Nanobody variants against a phage head closure protein

The target was a phage head closure protein from Eubacteriales. Its binding site lay mostly on β-strands, with a few loop residues, and combined accessible backbone with hydrophobic and charged side chains.

Target sequence: MFSMSAGEFRHKITILRPTIGKDEDNIPAEKLEELFITKAKVTNVRGSELRVGDGNVYKQEKRVHFRVVRNKPIKQNDVVLFNGQKFNITYVNNIEEMNRYYEIKMELVE

Starting nanobody (VHH) sequence: QLQLVETGGGLVKPGGSLRLSCVVSGFSLRNYGMAWVRQAPGKELEWVSSITSSGESIYYEDSVKGRFTISTDNAKNTLYLQMSSLKPEDTAVYYCARLFIIGYDPSDNKIHWGQGTQVTVSS

This is the structural model for those sequences.
């Protein structure tokens, strides 16, 4: 059974959802709308390396655990802001389908 | 070397259909909203359709609603515009555009354009 203590959720993350908006001059633009902010456990994924060309790794995945926010389900294409940097979600798991914790994997947007 | 390359334009009779493609390189469509923009001879640019990086929010100009469909294929890094029930008024050069992201794109706050593809609707 999956279980985590409250002290493990130390890092602030923000979940953002892309929408179509307009800038100050009414020119279409993408806007990342804040869905919610929460505390999360963030760890580097050991040994999960992407190989490009001669085996060099150019991206590093992070594993993130955080509590489900009621009425705000996350989507695969949501964006995560962590330490001022944007990350793409590569994997979403509602742990054991219990609707209490998410596990996601994410990679830095370059 | 960011590139946007439009194809699929041509001459078509009124009522006909065309599918425009925009193949991008130097960035991933997963990370950016995209748009189709057209310019008829002697006219200003007209924003035809836009789609978010997620593919879940879409805008259409009123004159094309129900006739045009924007879509993306992230695996092919390609943006599409399916045009049907074409009218002479749709005659224009069609441009693919990468949108900037309000508040979260600190290194590049401008729209990037392709070179365009000509669509001509004539009997």
């Amino acid at each position: 059974m999956f279980s985590m203590s409250a002290g493990e959720f130390r890092h602030k993350i923000t979940i953002l959802r892309p929408t179509i908006g307009k800038d100050e001059d009414n020119i279409p633009a993408e806007k990342l709308e804040e869905l919610f902010i929460t505390k999360a456990k963030v760890t580097n994924v050991r040994g999960s390396e992407l190989r490009v060309g001669d085996g060099n790794v150019y991206k590093q995945e992070k594993r993130v655990h955080f509590r489900v926010v009621r009425n705000k389900p996350i989507k695969q294409n949501d964006v995560v802001l962590f330490n001022g940097q944007k990350f793409n979600i590569t994997y979403v798991n509602n742990i054991e389908e219990m609707n209490r914790y998410y596990e996601i994997k994410m990679e830095l947007v370059e | 070397q960011l590139q946007l390359v439009e194809t699929g334009g041509g001459l078509v009779k009124p009522g006909g259909s065309l599918r425009l493609s925009c193949v991008v390189s130097g960035f991933s469509l997963r990370n950016y909203g995209m748009a189709w923009v057209r310019q008829a001879p002697g006219k200003e640019l007209e924003w035809v359709s836009s789609i978010t990086s997620s593919g879940e929010s879409i805008y259409y100009e009123d004159s094309v609603k129900g006739r045009f469909t924007i879509s993306t294929d992230n695996a092919k890094n390609t943006l599409y515009l399916q045009m049907s029930s074409l009218k002479p008024e749709d005659t224009a050069v069609y441009y693919c555009a990468r949108l900037f992201i309000i508040g979260y794109d600190p290194s590049d706050n401008k729209i990037h354009w392709g070179q365009g593809t000509q669509v001509t609707v004539s009997s």

All structures and outcomes were computed rather than measured, with each effect judged at the predicted interface. Numbering ran sequentially along each chain, not by an antibody scheme.

In the starting design, the binder's CDR3 paired with the backbone of target Glu30, CDR2 covered target Pro18 to Ile20, and CDR1 reached target Asn88. Each variant was made from, and compared with, the best design so far.

Y59Q/L99N weakened predicted binding. Binder Leu99 in CDR3 had rested against target Pro28 and Ala29, while Tyr59 in CDR2 only grazed target Ile20. The variant could not be placed reliably. A polar asparagine may have suited that nonpolar patch poorly, but the changes were not tested separately.

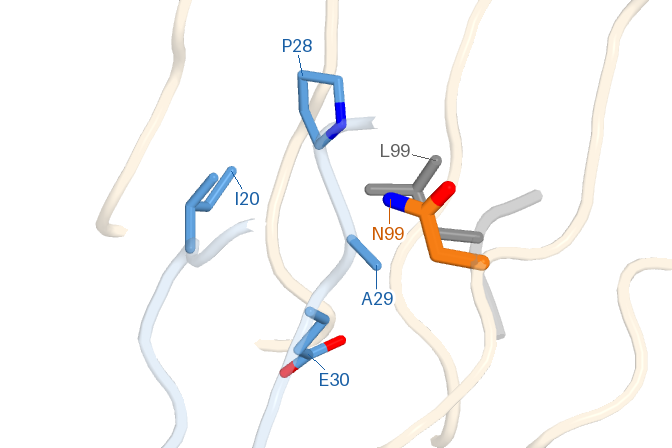
L99N is shown with the old side chain in gray, the new one in orange, and target Ile20, Pro28, Ala29 and Glu30 in blue. Dashes in these pictures mark polar contacts in a single prediction; the text goes by what most predictions agree on, which may be fewer bonds.

R30G/Y104F also gave weaker predicted binding. In CDR1, Arg30 had contacted target Asn88 and hydrogen-bonded to the backbone of target Ile89. In CDR3, Tyr104 had lain against target Leu16, Leu32 and Leu81. The changes removed the arginine side chain and the tyrosine hydroxyl, and without a dependable pose neither could be singled out.

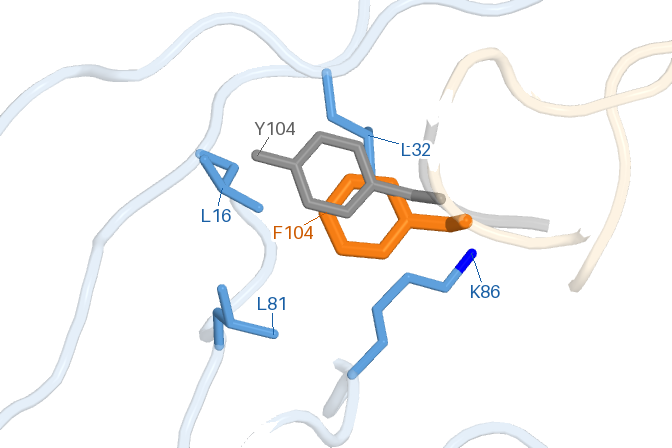
Y104F is shown with target Leu16, Leu32, Leu81 and Lys86.

With S54A/Y104R, predicted binding was weaker. Ser54 in CDR2 had touched target Pro18 and Asn77, with a backbone hydrogen bond to the latter. The new contacts were uncertain, though a charge beside the target's leucines was plausibly costly, and losing the serine hydroxyl may also have mattered.

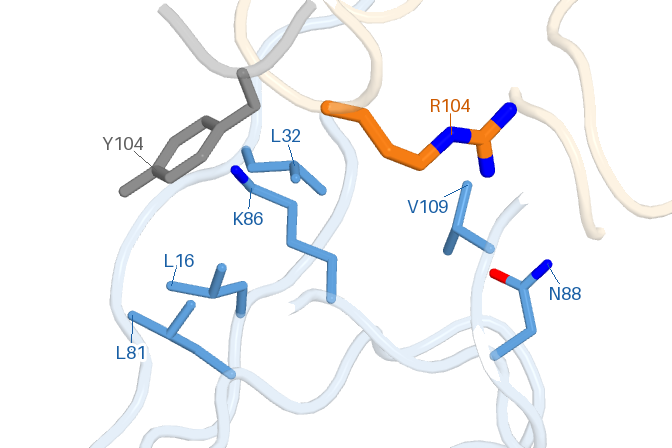
Y104R is shown with target Leu16, Leu32, Leu81 and Lys86.

R30Q was predicted to bind more weakly and yielded no trustworthy pose. Glutamine can donate hydrogen bonds, but it is neutral and shorter than arginine, so it may have reached target Asn88 and Ile89 less well.

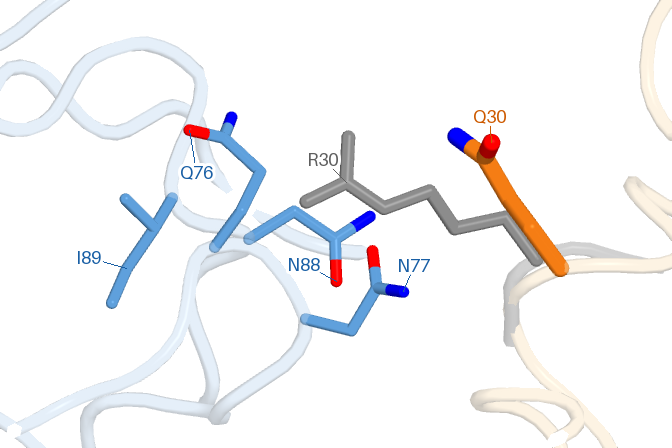
R30Q is overlaid on the earlier design's pose, near target Asn88 and Ile89.

I102Q led to weaker predicted binding. Ile102 in CDR3 had leaned on target Ala29 while its backbone paired with that of target Glu30. The variant's placement was unresolved, but a polar amide probably made a poor substitute for the hydrophobic contact.

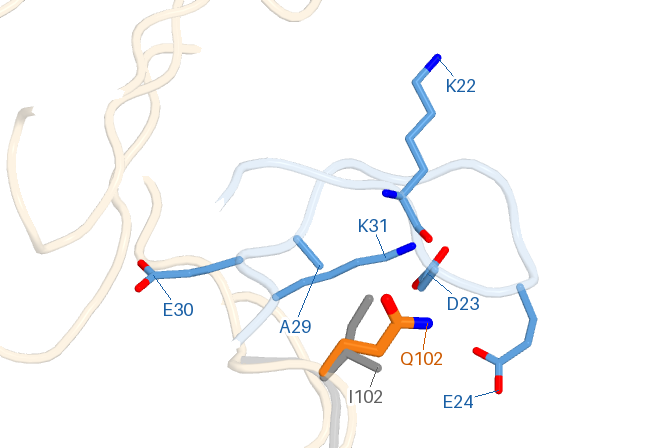
I102Q is shown with target Asp23, Ala29, Glu30 and Lys31.

For N31H/Y104F, the prediction was weaker binding. Asn31 in CDR1 had hydrogen-bonded to target Asn88 and touched target Val109. Either the bulkier histidine or the missing tyrosine hydroxyl could have been responsible, and the model was too uncertain to tell.

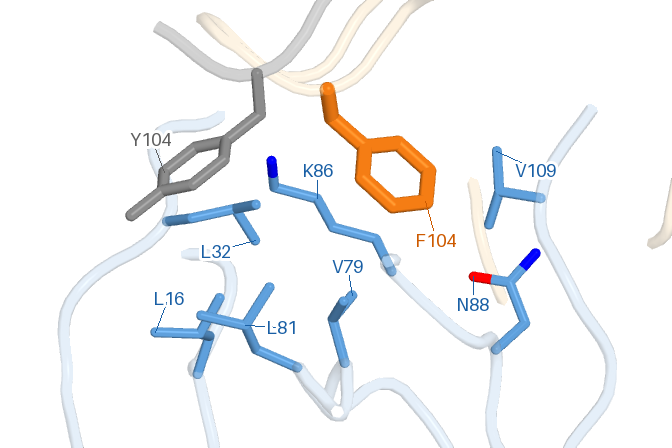
Y104F is shown with target Leu16, Leu32, Leu81, Asn88 and Val109.

R30V weakened predicted binding and left the pose in doubt. A short, branched hydrocarbon could not supply arginine's hydrogen bond to target Ile89, and probably covered less of target Asn88.

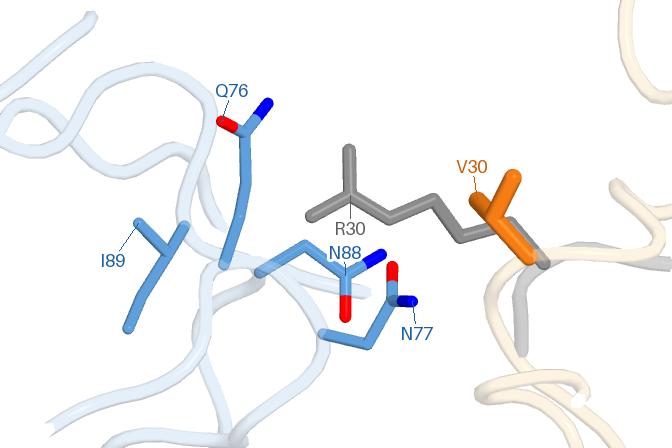
R30V is shown with target Gln76, Asn77, Asn88 and Ile89.

S54I made predicted binding weaker. No reliable contacts emerged, but isoleucine may have been too large or too nonpolar for serine's place beside target Pro18 and Asn77.

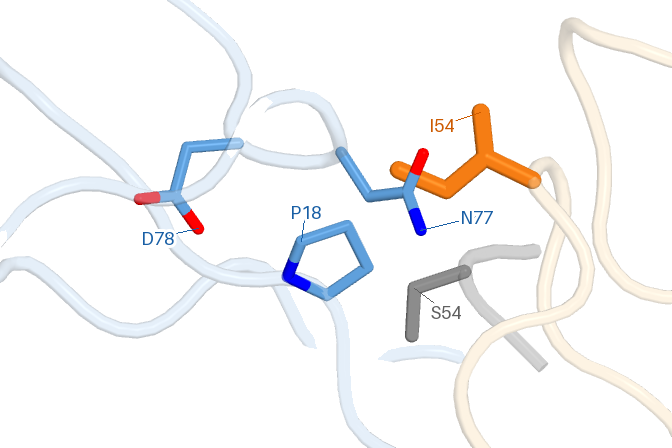
S54I is shown with target Pro18, Asn77 and Asp78.

I101L/I102T was likewise predicted to bind more weakly. In CDR3, Ile101 had met target Glu30 and Leu32, and Ile102 had met target Ala29. The changes reshaped one side chain and made the other smaller and more polar. Their separate effects, like the variant's pose, remained unclear.

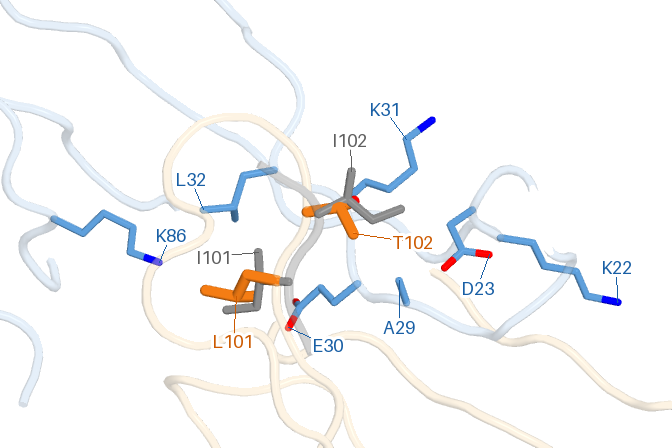
I101L/I102T is shown with target Ala29, Glu30, Lys31 and Leu32.

T52W resulted in weaker predicted binding. Thr52 in CDR2 had fitted against target Pro18, Thr19 and Ile20. An indole ring may have crowded this strand, although no dependable pose confirmed that. The starting design remained the best design so far.

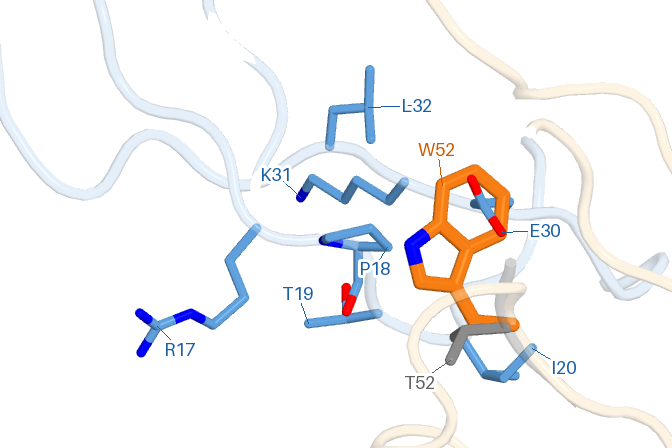
T52W is overlaid on the earlier design's pose, near target Pro18, Thr19 and Ile20.

T52S/I102L made predicted binding much stronger. Ser52 kept threonine's contacts with target Pro18, Thr19 and Ile20. Leu102 retained the contact with target Ala29 and the backbone pairing with Glu30, and now also reached target Asp23 and Lys31. Binder Ser57 gained a hydrogen bond to the backbone of target Ile20. Dropping a methyl group may have let CDR2 settle closer, while leucine, branching farther from the backbone, may have covered more surface. Neither change was isolated, and both were carried forward.

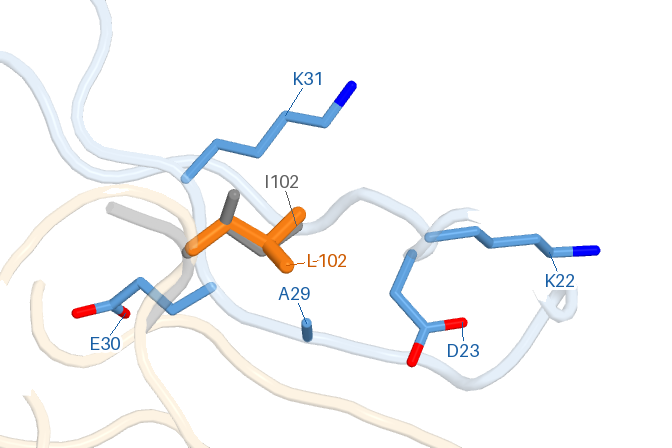
I102L is shown with target Asp23, Ala29, Glu30 and Lys31.

S50G/L99F made predicted binding much weaker than that of the new best design so far. Ser50 in CDR2 had touched target Ile20, and Leu99 had covered target Pro28 and Ala29. The variant could not be positioned with confidence, and either the lost serine contact or the added aromatic bulk might have contributed.

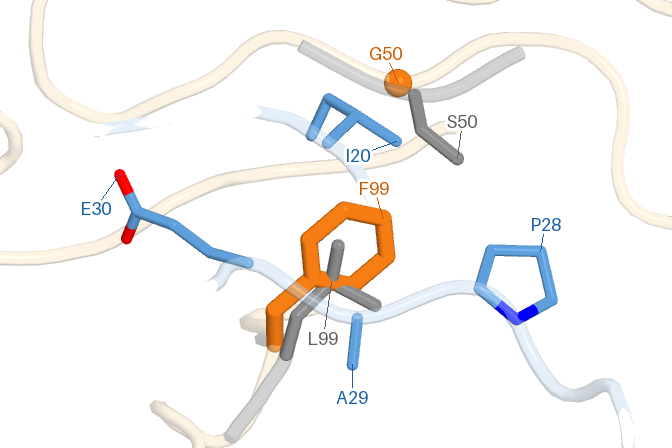
S50G/L99F is shown with target Ile20, Pro28, Ala29 and Glu30.

With R30N, predicted binding was far weaker. Arg30 had lain against target Asn88, whereas Asn30 made no consistent contact with the target. Together with the glutamine and valine variants, this suggested a need for arginine's length, and perhaps its charge.

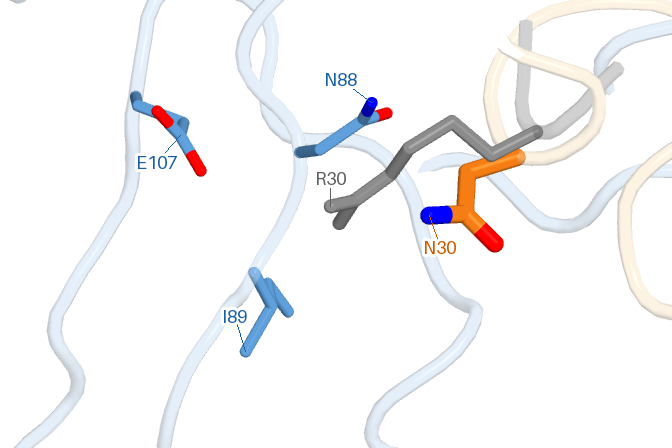
R30N is shown with target Asn88, Ile89 and Glu107.

L99G/F100Y weakened predicted binding. Gly99 only brushed target Ile27 and Pro28, giving up leucine's cover of Pro28 and Ala29. Tyr100 kept phenylalanine's contacts with target Asp23, Ala29 and Glu30, adding hydrogen bonds to Asp23 and the Pro28 backbone. The binder also shifted: its Trp47 and Ser50 bonded to the backbone of target Asn26, but Trp47, Ser50 and Ser52 lost contact with target Pro28, Ile20 and Pro18, respectively. The new hydrogen bonds apparently did not repay the lost packing.

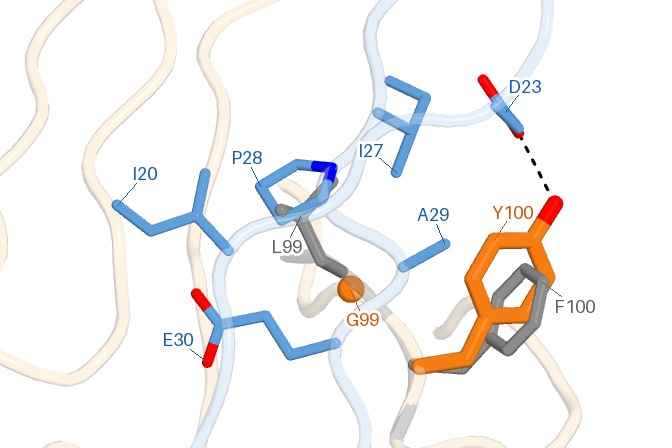
L99G/F100Y is shown with target Asp23, Ile27, Pro28, Ala29 and Glu30.

S53F/L99V was predicted to bind far more weakly, with no reliable pose. Ser53 in CDR2 had hydrogen-bonded to target Glu30 through both backbone and side chain. Phenylalanine lacked that hydroxyl, and valine offered less reach than leucine toward target Pro28 and Ala29, so either could have mattered.

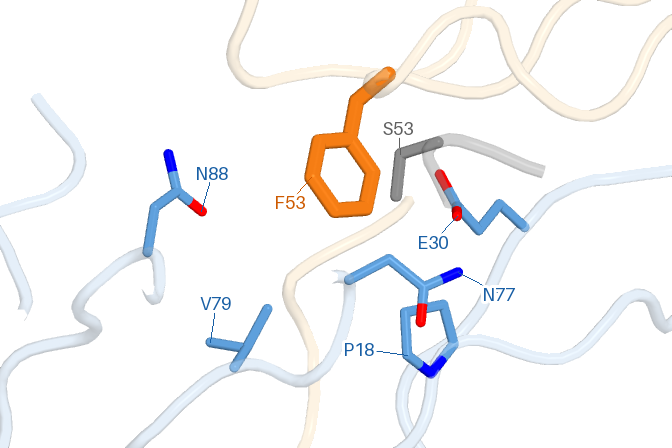
S53F is shown with target Pro18, Glu30 and Asn77.

F100R strengthened predicted binding. Phe100 in CDR3 had rested against target Asp23 and Ala29, whereas Arg100 formed a salt bridge with Asp23 and preserved the backbone pairing with target Glu30. Binder Tyr104 also picked up contact with target Leu81. A positive side chain probably complemented the aspartate better than a nonpolar ring did, and the change was kept.

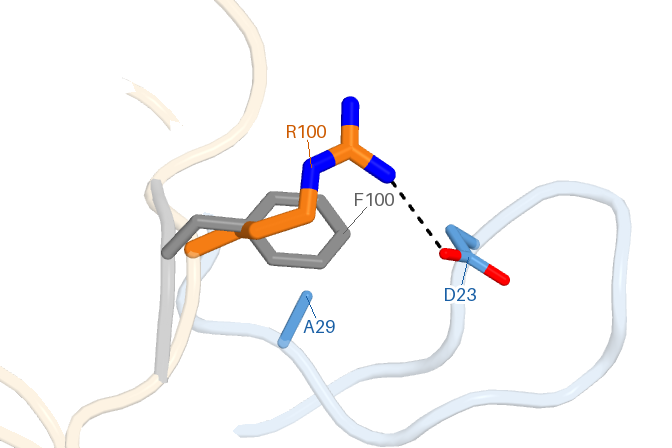
F100R is shown with target Asp23 and Ala29.

The best design overall carried T52S/F100R/I102L. Its predicted binding was much stronger than that of the starting design, and its interface was modelled with moderate confidence.

Final sequence: QLQLVETGGGLVKPGGSLRLSCVVSGFSLRNYGMAWVRQAPGKELEWVSSISSSGESIYYEDSVKGRFTISTDNAKNTLYLQMSSLKPEDTAVYYCARLRILGYDPSDNKIHWGQGTQVTVSS

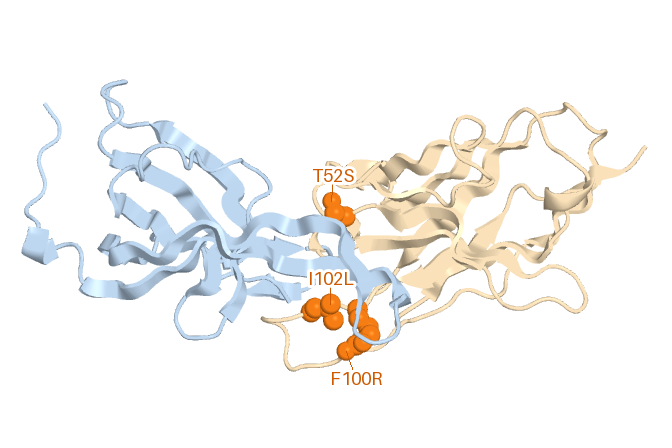
The whole final complex is shown with the target in pale blue, the binder in pale orange and the side chains that differ from the start as orange spheres.

Overall, the predictions favored a binder that held target Glu30 through the backbones of positions 33, 100 and 102 and through Ser53. In CDR3, they favored aliphatic Leu99, Ile101 and Leu102 along target Pro28 to Leu32, and Arg100 opposite target Asp23. The preferred design also set Tyr104 against the target's leucines, with a hydrogen bond to target Glu34, and formed salt bridges from binder Glu56 and Asp105 to target Lys75 and Lys86, respectively. Small serines suited CDR2 positions 50, 52, 54 and 57, framework Trp47 covered target Ile27 and Pro28, and a long arginine suited binder position 30. The predictions argued against shortening that arginine, adding bulk at 52 or 54, or making 102 polar. Less directly, because the evidence came from paired changes, they also disfavored replacing Ser53, Leu99 or Tyr104.